# Side-chain substitutions in a minibinder against a Mob1/phocein family protein

The target is a Mob1/phocein family protein from Suessiales.

Target sequence: MAQMAPPMDNVTISKHTMTCHPHNGGTLQQHLEADETLQTADVRESVKKPHGVDEATWIATQTRTIFEEVVRVVSFIEDICTEETCKTMCAGKCVVYSWAQEDNMKPVRLSAPQYMRQLIDWAHCKLNDEAIMPTNGGAMPKNLKDNLSQILRRLFRVYAHAYLHHFQPIHDCGAEAHVNCMFKHFLFFVLEFKLVGMEDMLPLAALIKKFKEAADAEKKPKYAQ

Starting minibinder sequence: MKEFFLKMFLKNYLIIFKIINGQDEESIEEFIEYLKKYDPSFIEILKKYKIDEEGAEKLLEEI

Predicted starting complex, target first:
Amino acid sequence: MAQMAPPMDNVTISKHTMTCHPHNGGTLQQHLEADETLQTADVRESVKKPHGVDEATWIATQTRTIFEEVVRVVSFIEDICTEETCKTMCAGKCVVYSWAQEDNMKPVRLSAPQYMRQLIDWAHCKLNDEAIMPTNGGAMPKNLKDNLSQILRRLFRVYAHAYLHHFQPIHDCGAEAHVNCMFKHFLFFVLEFKLVGMEDMLPLAALIKKFKEAADAEKKPKYAQ
Amino acid sequence: MKEFFLKMFLKNYLIIFKIINGQDEESIEEFIEYLKKYDPSFIEILKKYKIDEEGAEKLLEEI
């Protein structure tokens, strides 16, 4: 690895990324908390591999579900995330994403809606590629986790963009609890199986810390209340 | 809201159950017995949110 971390997967990051603060979506949170949602620790427990299932099958199936959830996030913001409002795919002011479908292609700057369209189409193709994800009883390839890690690393960028640039509209349309639960699902899944590192999730580091602390707090023994 | 996310997790398990058994169609009852055997902690989560076997069957029928 280079002495300075090179741009990873067409990401431009400064050393000041940790000074980019995501929106705290809690100012109107009480209007949406009337609906019961799963506790954060229960989401974390739910991503653990069940007995009797091989890890590769579990990871592949969860990744397909997480992809569908990301598509749903895009649909929540499609009316407000436009060529005019989001001329560049970003995660706050410190992180810019450039698109290259394959490593040998020249990265290009796209608008956020164009970027997310390319990402969804690309991820859909990868998830339906039999060499990556056999569907008919074939053995899972040894590089399954590497391929799924690349997909998940890029899917994270939708969450980062939505939280940092569109959170108020998500909150105003009543989708905040849905997006939070889907992101918790993503987060605890990629942490459980080490599929995405914190270096790729820095734009949401504060939110991630909050969710991890919430899950830890919920698991305190009842006798210690 | 809780039912939405529990349905998503049940959908994941149903997909895995179909992959393991190599079939497109299985009874919901057989799937629930599979889940009890292979992920009792998820069954406890369902119970925590007051979803018994009949409630889980209703959620699965919505999928």

All structures and effects on binding described here are computed predictions, not measurements.

Mutant 1. The starting design is the first template, and the substitution is Phe9 to Gln in the binder's first helix. The template has no reliably predicted position on the target, so Phe9 has no contacts to assign. The mutant comes out about level in the prediction and is not kept. Its placement is also uncertain, which suggests that an amide here cannot anchor the binder by itself.

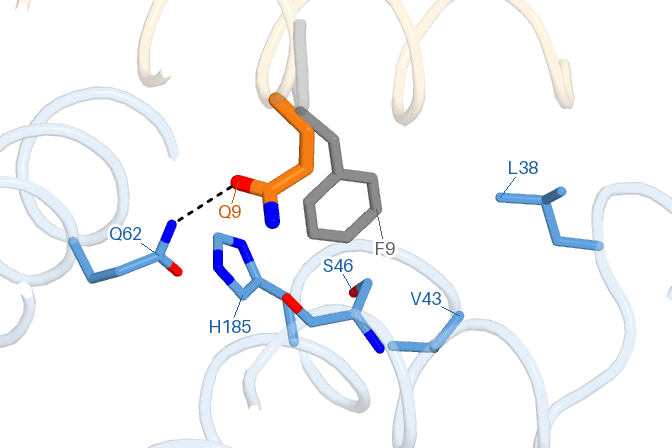
Binder Phe9 to Gln, with the old side chain in gray, the new one in orange, and target Leu38, Val43, Ser46, Gln62 and His185 in blue. Dashes in these pictures mark polar contacts in a single prediction; the discussion ignores those that don't recur across predictions.

Mutant 2. Ser41 to Gly removes a small hydroxyl side chain, with no known partner, from the binder's third helix. Predicted binding is essentially unchanged, and the template stays. The binder still finds no definite site, so no contacts can be compared.

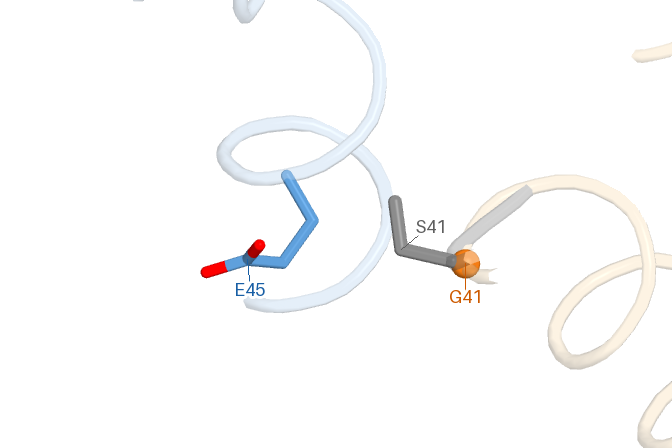
Binder Ser41 to Gly, beside target Glu45.

Mutant 3. The binder takes Met1 to Arg at its N-terminus, Phe9 to Ser in the first helix and Tyr49 to His in the third. None of the old residues has established contacts. This mutant underperforms in silico and is dropped. It remains unplaced, and although all three substitutions reduce hydrophobic surface, none can be singled out.

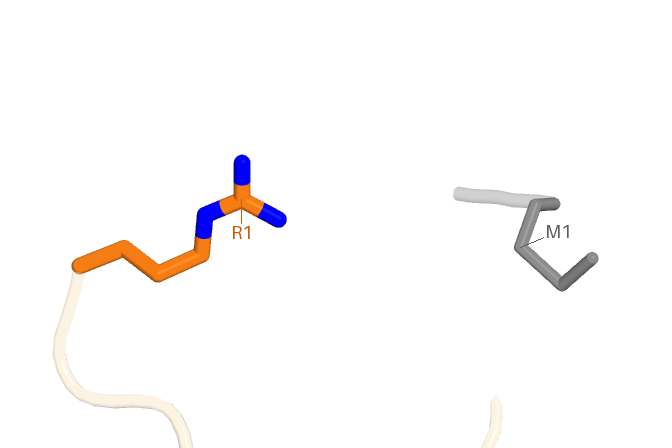
Binder Met1 to Arg, with the old binder overlaid on the new pose and no target residue near enough to draw.

Mutant 4. Met1 to Lys and Phe4 to Asp put charges at the binder's N-terminus and early in its first helix, replacing nonpolar residues whose partners are undefined. The result is a poorer predicted binder, so both old residues stay. No dependable complex emerges to explain the loss.

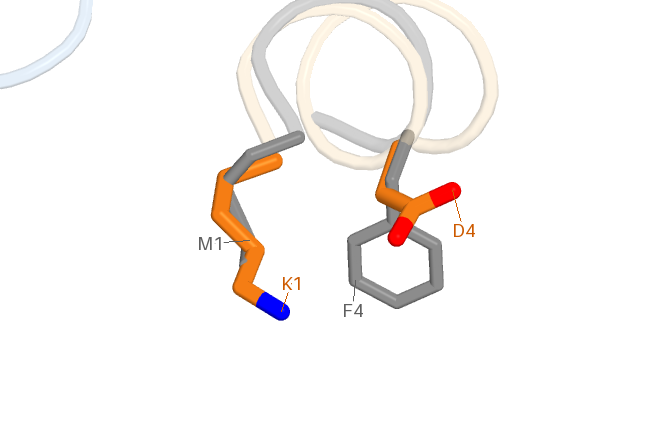
Binder Met1 to Lys and Phe4 to Asp, with the old binder overlaid on the new pose and no target residue within drawing range.

Mutant 5. Met8 to Asn in the binder's first helix is paired with Lys48 to Gly in its third, again with no trustworthy contacts to start from. The pair comes out behind in the prediction and is discarded. Docking stays uncertain. Asn and Gly both favor helices less than the residues they replace, which may contribute.

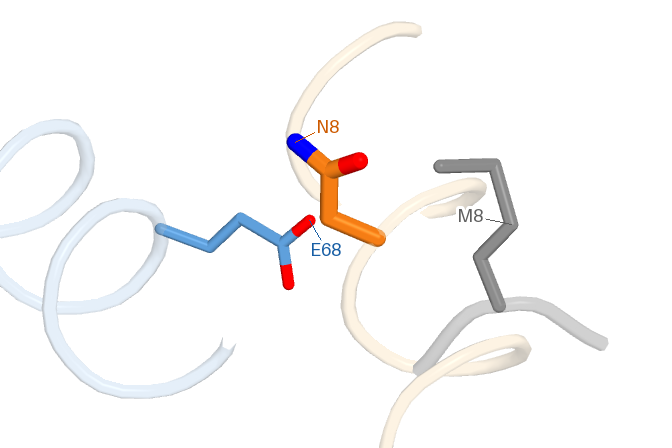
Binder Met8 to Asn near target Glu68, with the old binder overlaid on the new pose.

Mutant 6. Ile19 to Val shortens a side chain in the binder's first helix, while Ile45 to Trp enlarges one in its third. Neither isoleucine has an assignable partner. The mutant is expected to be a weaker binder, and the template stands. Without a settled binding mode, the cause is unclear.

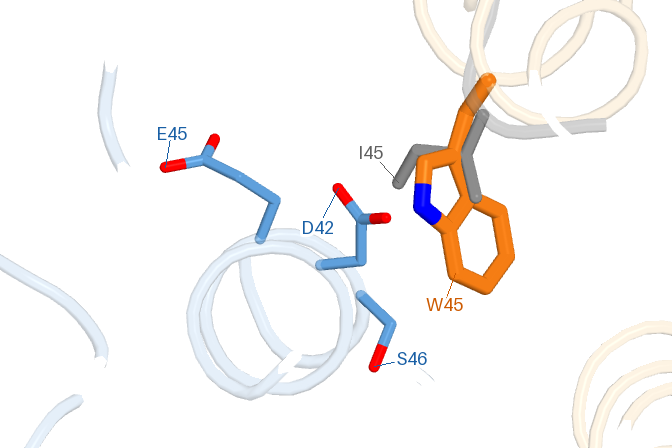
Binder Ile45 to Trp, with target Asp42, Glu45 and Ser46.

Mutant 7. Phe9 to Gln returns, now with Gln23 to Arg in a binder loop and Tyr38 to Ser in the second helix. What the old residues touch is unknown. The combination outperforms the starting design in silico and becomes the template. The binder now has a well-defined position. Its Gln9 hydrogen bonds to target Gln62 and the backbone of target Ser46, and its Ser38 uses both backbone and hydroxyl to bond to the backbone of target His51. Arg23 makes no lasting contact. A small residue at binder position 38 may let the backbones approach each other. Gln9 alone makes no difference in mutant 1, so the gain seems to need at least one of its companions.

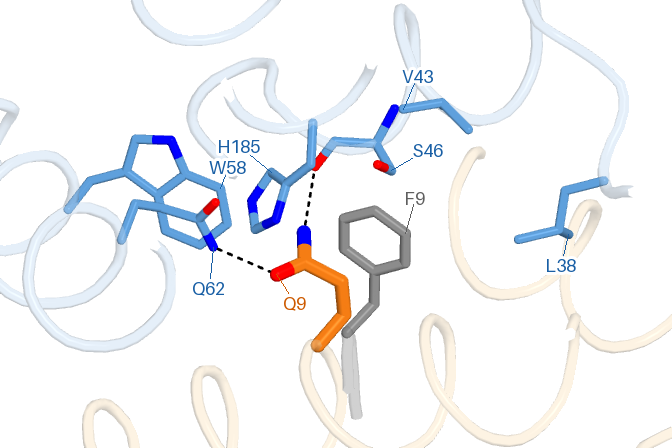
Binder Phe9 to Gln, among target Leu38, Val43, Ser46, Trp58, Gln62 and His185.

Mutant 8. Phe5 to Tyr and Asn12 to Ala both fall in the binder's first helix. Phe5 nestles among target Leu38, Val43, Ser46, Cys181 and His185, while Asn12 rests on target Thr61 and hydrogen bonds to Thr65. The mutant comes out far behind in the prediction and is rejected. It no longer docks reliably. A hydroxyl may be costly to bury in the largely nonpolar pocket, and alanine may be too short to reach the threonines, but the two effects cannot be separated.

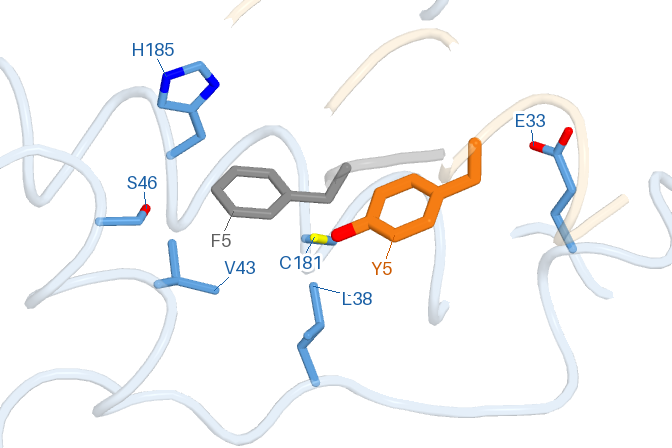
Binder Phe5 to Tyr, overlaid on the template's pose, with target Glu33, Leu38, Val43, Ser46, Cys181 and His185.

Mutant 9. Phe4 to Glu replaces a ring in the binder's first helix that lies against target Arg72, His178 and Met182. This is a poorer predicted binder, so Phe4 stays. The glutamate forms a salt bridge with Arg72 and a hydrogen bond to His178, but gives up the ring's packing. These polar bonds probably fail to repay the lost nonpolar contact and the cost of stripping water from a charge.

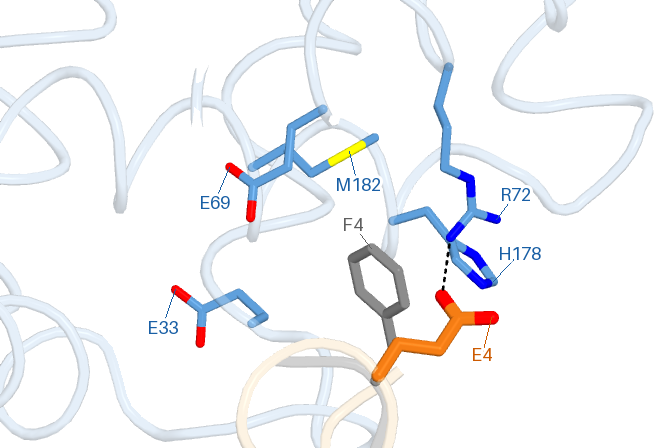
Binder Phe4 to Glu, with target Glu33, Glu69, Arg72, His178 and Met182.

Mutant 10. Asn12 to Gln adds a methylene to the binder side chain that meets target Thr61 and hydrogen bonds to Thr65. The mutant underperforms in silico and is set aside. Its position on the target becomes uncertain. Since the amide is conserved, a likely explanation is that the longer reach puts this polar group where it fits poorly.

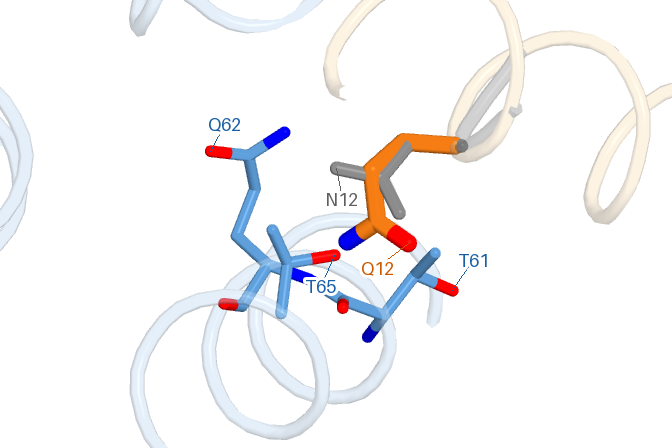
Binder Asn12 to Gln, overlaid on the template's pose, with target Thr61, Gln62 and Thr65.

Mutant 11. Lys2 to Ser trims a residue at the start of the binder's first helix that leans on target Leu38. It comes out ahead in the prediction and is carried forward. Ser2 keeps the Leu38 contact and adds a hydrogen bond from its backbone to target Thr37. Serine suits the beginning of a helix, and its small size may let this end settle closer to the target loop.

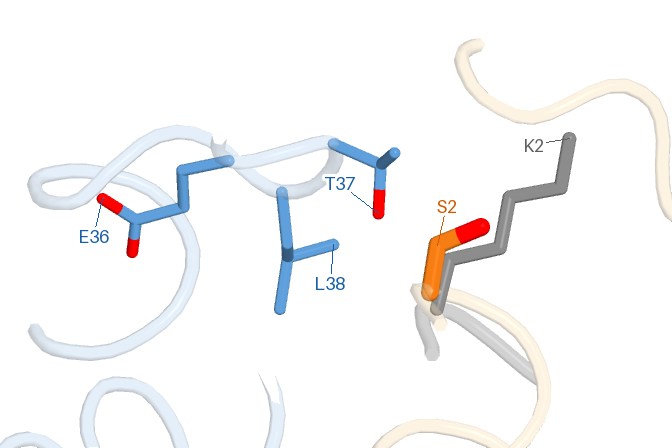
Binder Lys2 to Ser, beside target Glu36, Thr37 and Leu38.

Mutant 12. Tyr13 to Leu alters a residue in the binder's first helix that contacts target Pro50 and Trp58. The mutant is a better predicted binder and takes over as the template. Leu13 holds on to Trp58 but not Pro50, and the hydroxyl of binder Ser38 loses its bond to the target His51 backbone. These contacts do not explain the gain, though a compact aliphatic group may fit the tryptophan more comfortably.

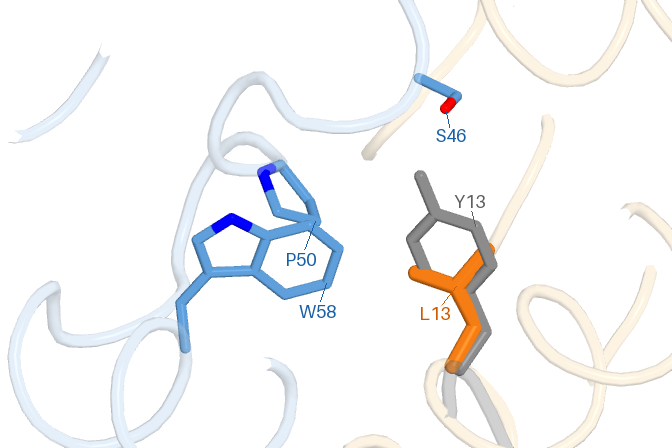
Binder Tyr13 to Leu, with target Ser46, Pro50 and Trp58.

Mutant 13. Asp39 to Ala removes a charge from a binder loop where it sits against target Pro50. A stronger binder is expected, and Ala39 joins the template. The alanine only grazes Pro50, but binder Leu13 now reaches that proline and binder Ser38 presses against target His51. Meanwhile, binder Met1 and Met8 lose touch with target Ala177 and Thr65, respectively. Taking a carboxylate away from the nonpolar proline ring plausibly helps its neighbors close in.

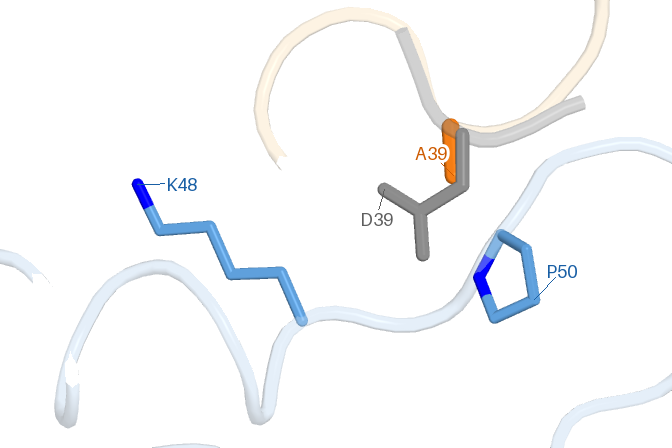
Binder Asp39 to Ala, near target Lys48 and Pro50.

Mutant 14. Phe4 to Ile and Gln9 to Ile in the binder's first helix accompany Ile45 to Leu in its third. In the template, Phe4 touches target Arg72 and His178, Gln9 hydrogen bonds to target Ser46 and Gln62, and Ile45 lies on target Asp42 and Glu45. The mutant underperforms by a wide margin in silico and is not kept. Ile4 hardly reaches His178, Ile9 touches Ser46 without hydrogen bonding, and Leu45 retains only Asp42. Binder Asn12 gains packing against target Thr65, while binder Phe42 parts from target Ser46. Losing the ring and the amide is a likely cause, although no substitution is tested separately.

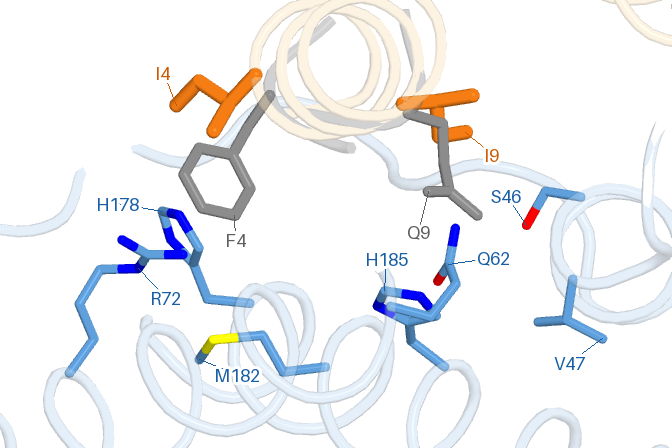
Binder Gln9 to Ile and Phe4 to Ile, with target Ser46, Val47, Gln62, Arg72, His178, Met182 and His185.

Mutant 15. Gln9 to Tyr and Leu13 to Val change the binder's first helix, and Ser38 to Asn its second. On the target, Gln9 bonds to Ser46 and Gln62, Leu13 covers Pro50 and Trp58, and Ser38 pairs its backbone with that of His51. The result is a much poorer predicted binder, leaving the template in place. Tyr9 lies against Ser46 and Trp58 without the hydrogen bonds, Val13 falls short of Pro50, and Asn38 preserves the His51 contacts. Binder Met8 regains target Thr65, but binder Phe42 loses target Ser46. The evidence points toward positions 9 and 13 without isolating either.

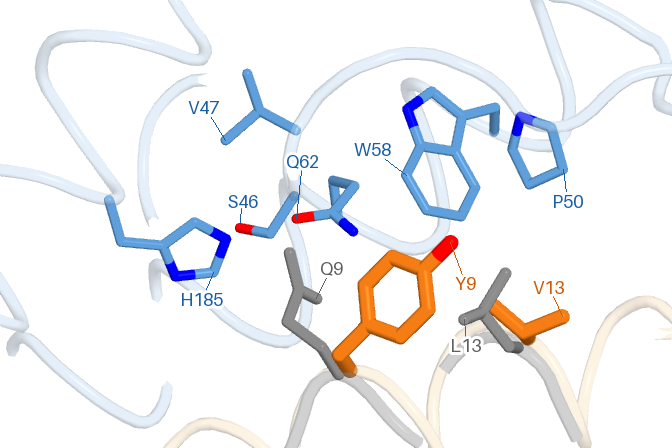
Binder Gln9 to Tyr and Leu13 to Val, with target Ser46, Val47, Pro50, Trp58, Gln62 and His185.

Mutant 16. Asn12 to Ile in the binder's first helix comes with Ala56 to Val in its fourth. Asn12 touches target Thr61 and hydrogen bonds to Thr65, whereas Ala56 has no consistent target partner. The pair comes out ahead in the prediction and is adopted. Ile12 fits against target Trp58, Gln62 and Thr65, and Val56 stays out of the interface. Binder Met1 recovers target Ala177, and binder Phe4 gains target Cys181 and Met182. In exchange, binder Ser2 leaves target Leu38, and binder Gln9 stops hydrogen bonding to target Ser46. Branched nonpolar packing at position 12 is the likelier source of the gain, though Val56 may act through the fold.

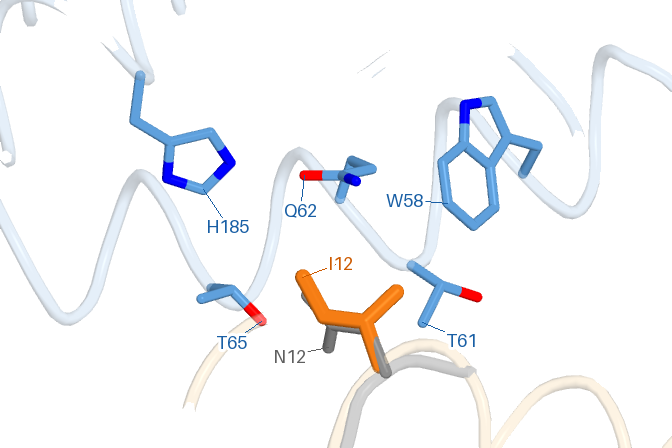
Binder Asn12 to Ile, among target Trp58, Thr61, Gln62, Thr65 and His185.

Mutant 16 is the best design overall, a far better predicted binder than the start, with a confidently modelled interface. It carries Lys2 to Ser, Phe9 to Gln, Asn12 to Ile, Tyr13 to Leu, Gln23 to Arg, Tyr38 to Ser, Asp39 to Ala and Ala56 to Val.

Final minibinder sequence: MSEFFLKMQLKILLIIFKIINGRDEESIEEFIEYLKKSAPSFIEILKKYKIDEEGVEKLLEEI

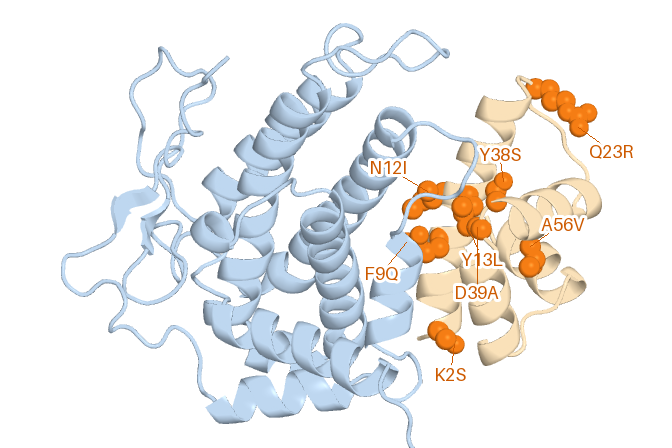
The whole final complex, with the target in pale blue, the binder in pale orange and the side chains that differ from the start as orange spheres.

Against this target, the predictions favor a largely nonpolar face on the binder's first helix. Phenylalanine suits position 4, against target His178, Cys181 and Met182, and position 5, in the pocket around target Leu38 and Val43. Aliphatic Ile12, Leu13 and Ile16 gather around target Trp58. Within this face, the favored designs keep a polar Gln9, which in the final model hydrogen bonds to target Gln62 and His185.

Beside that helix, the predictions favor small, uncharged residues at binder positions 38 and 39, where the backbone of residue 38 pairs with target His51. The third helix adds polar contacts: binder Ser41 hydrogen bonds to target Glu45, and binder Lys48 and Tyr49 engage target Gln39 and Asp42.

The clearest things to avoid are glutamate at binder position 4, despite its modelled salt bridge, and glutamine at position 12. Tyrosine at position 5, isoleucine or tyrosine in place of Gln9, and valine at position 13 also look unfavorable, though only on the evidence of combined substitutions.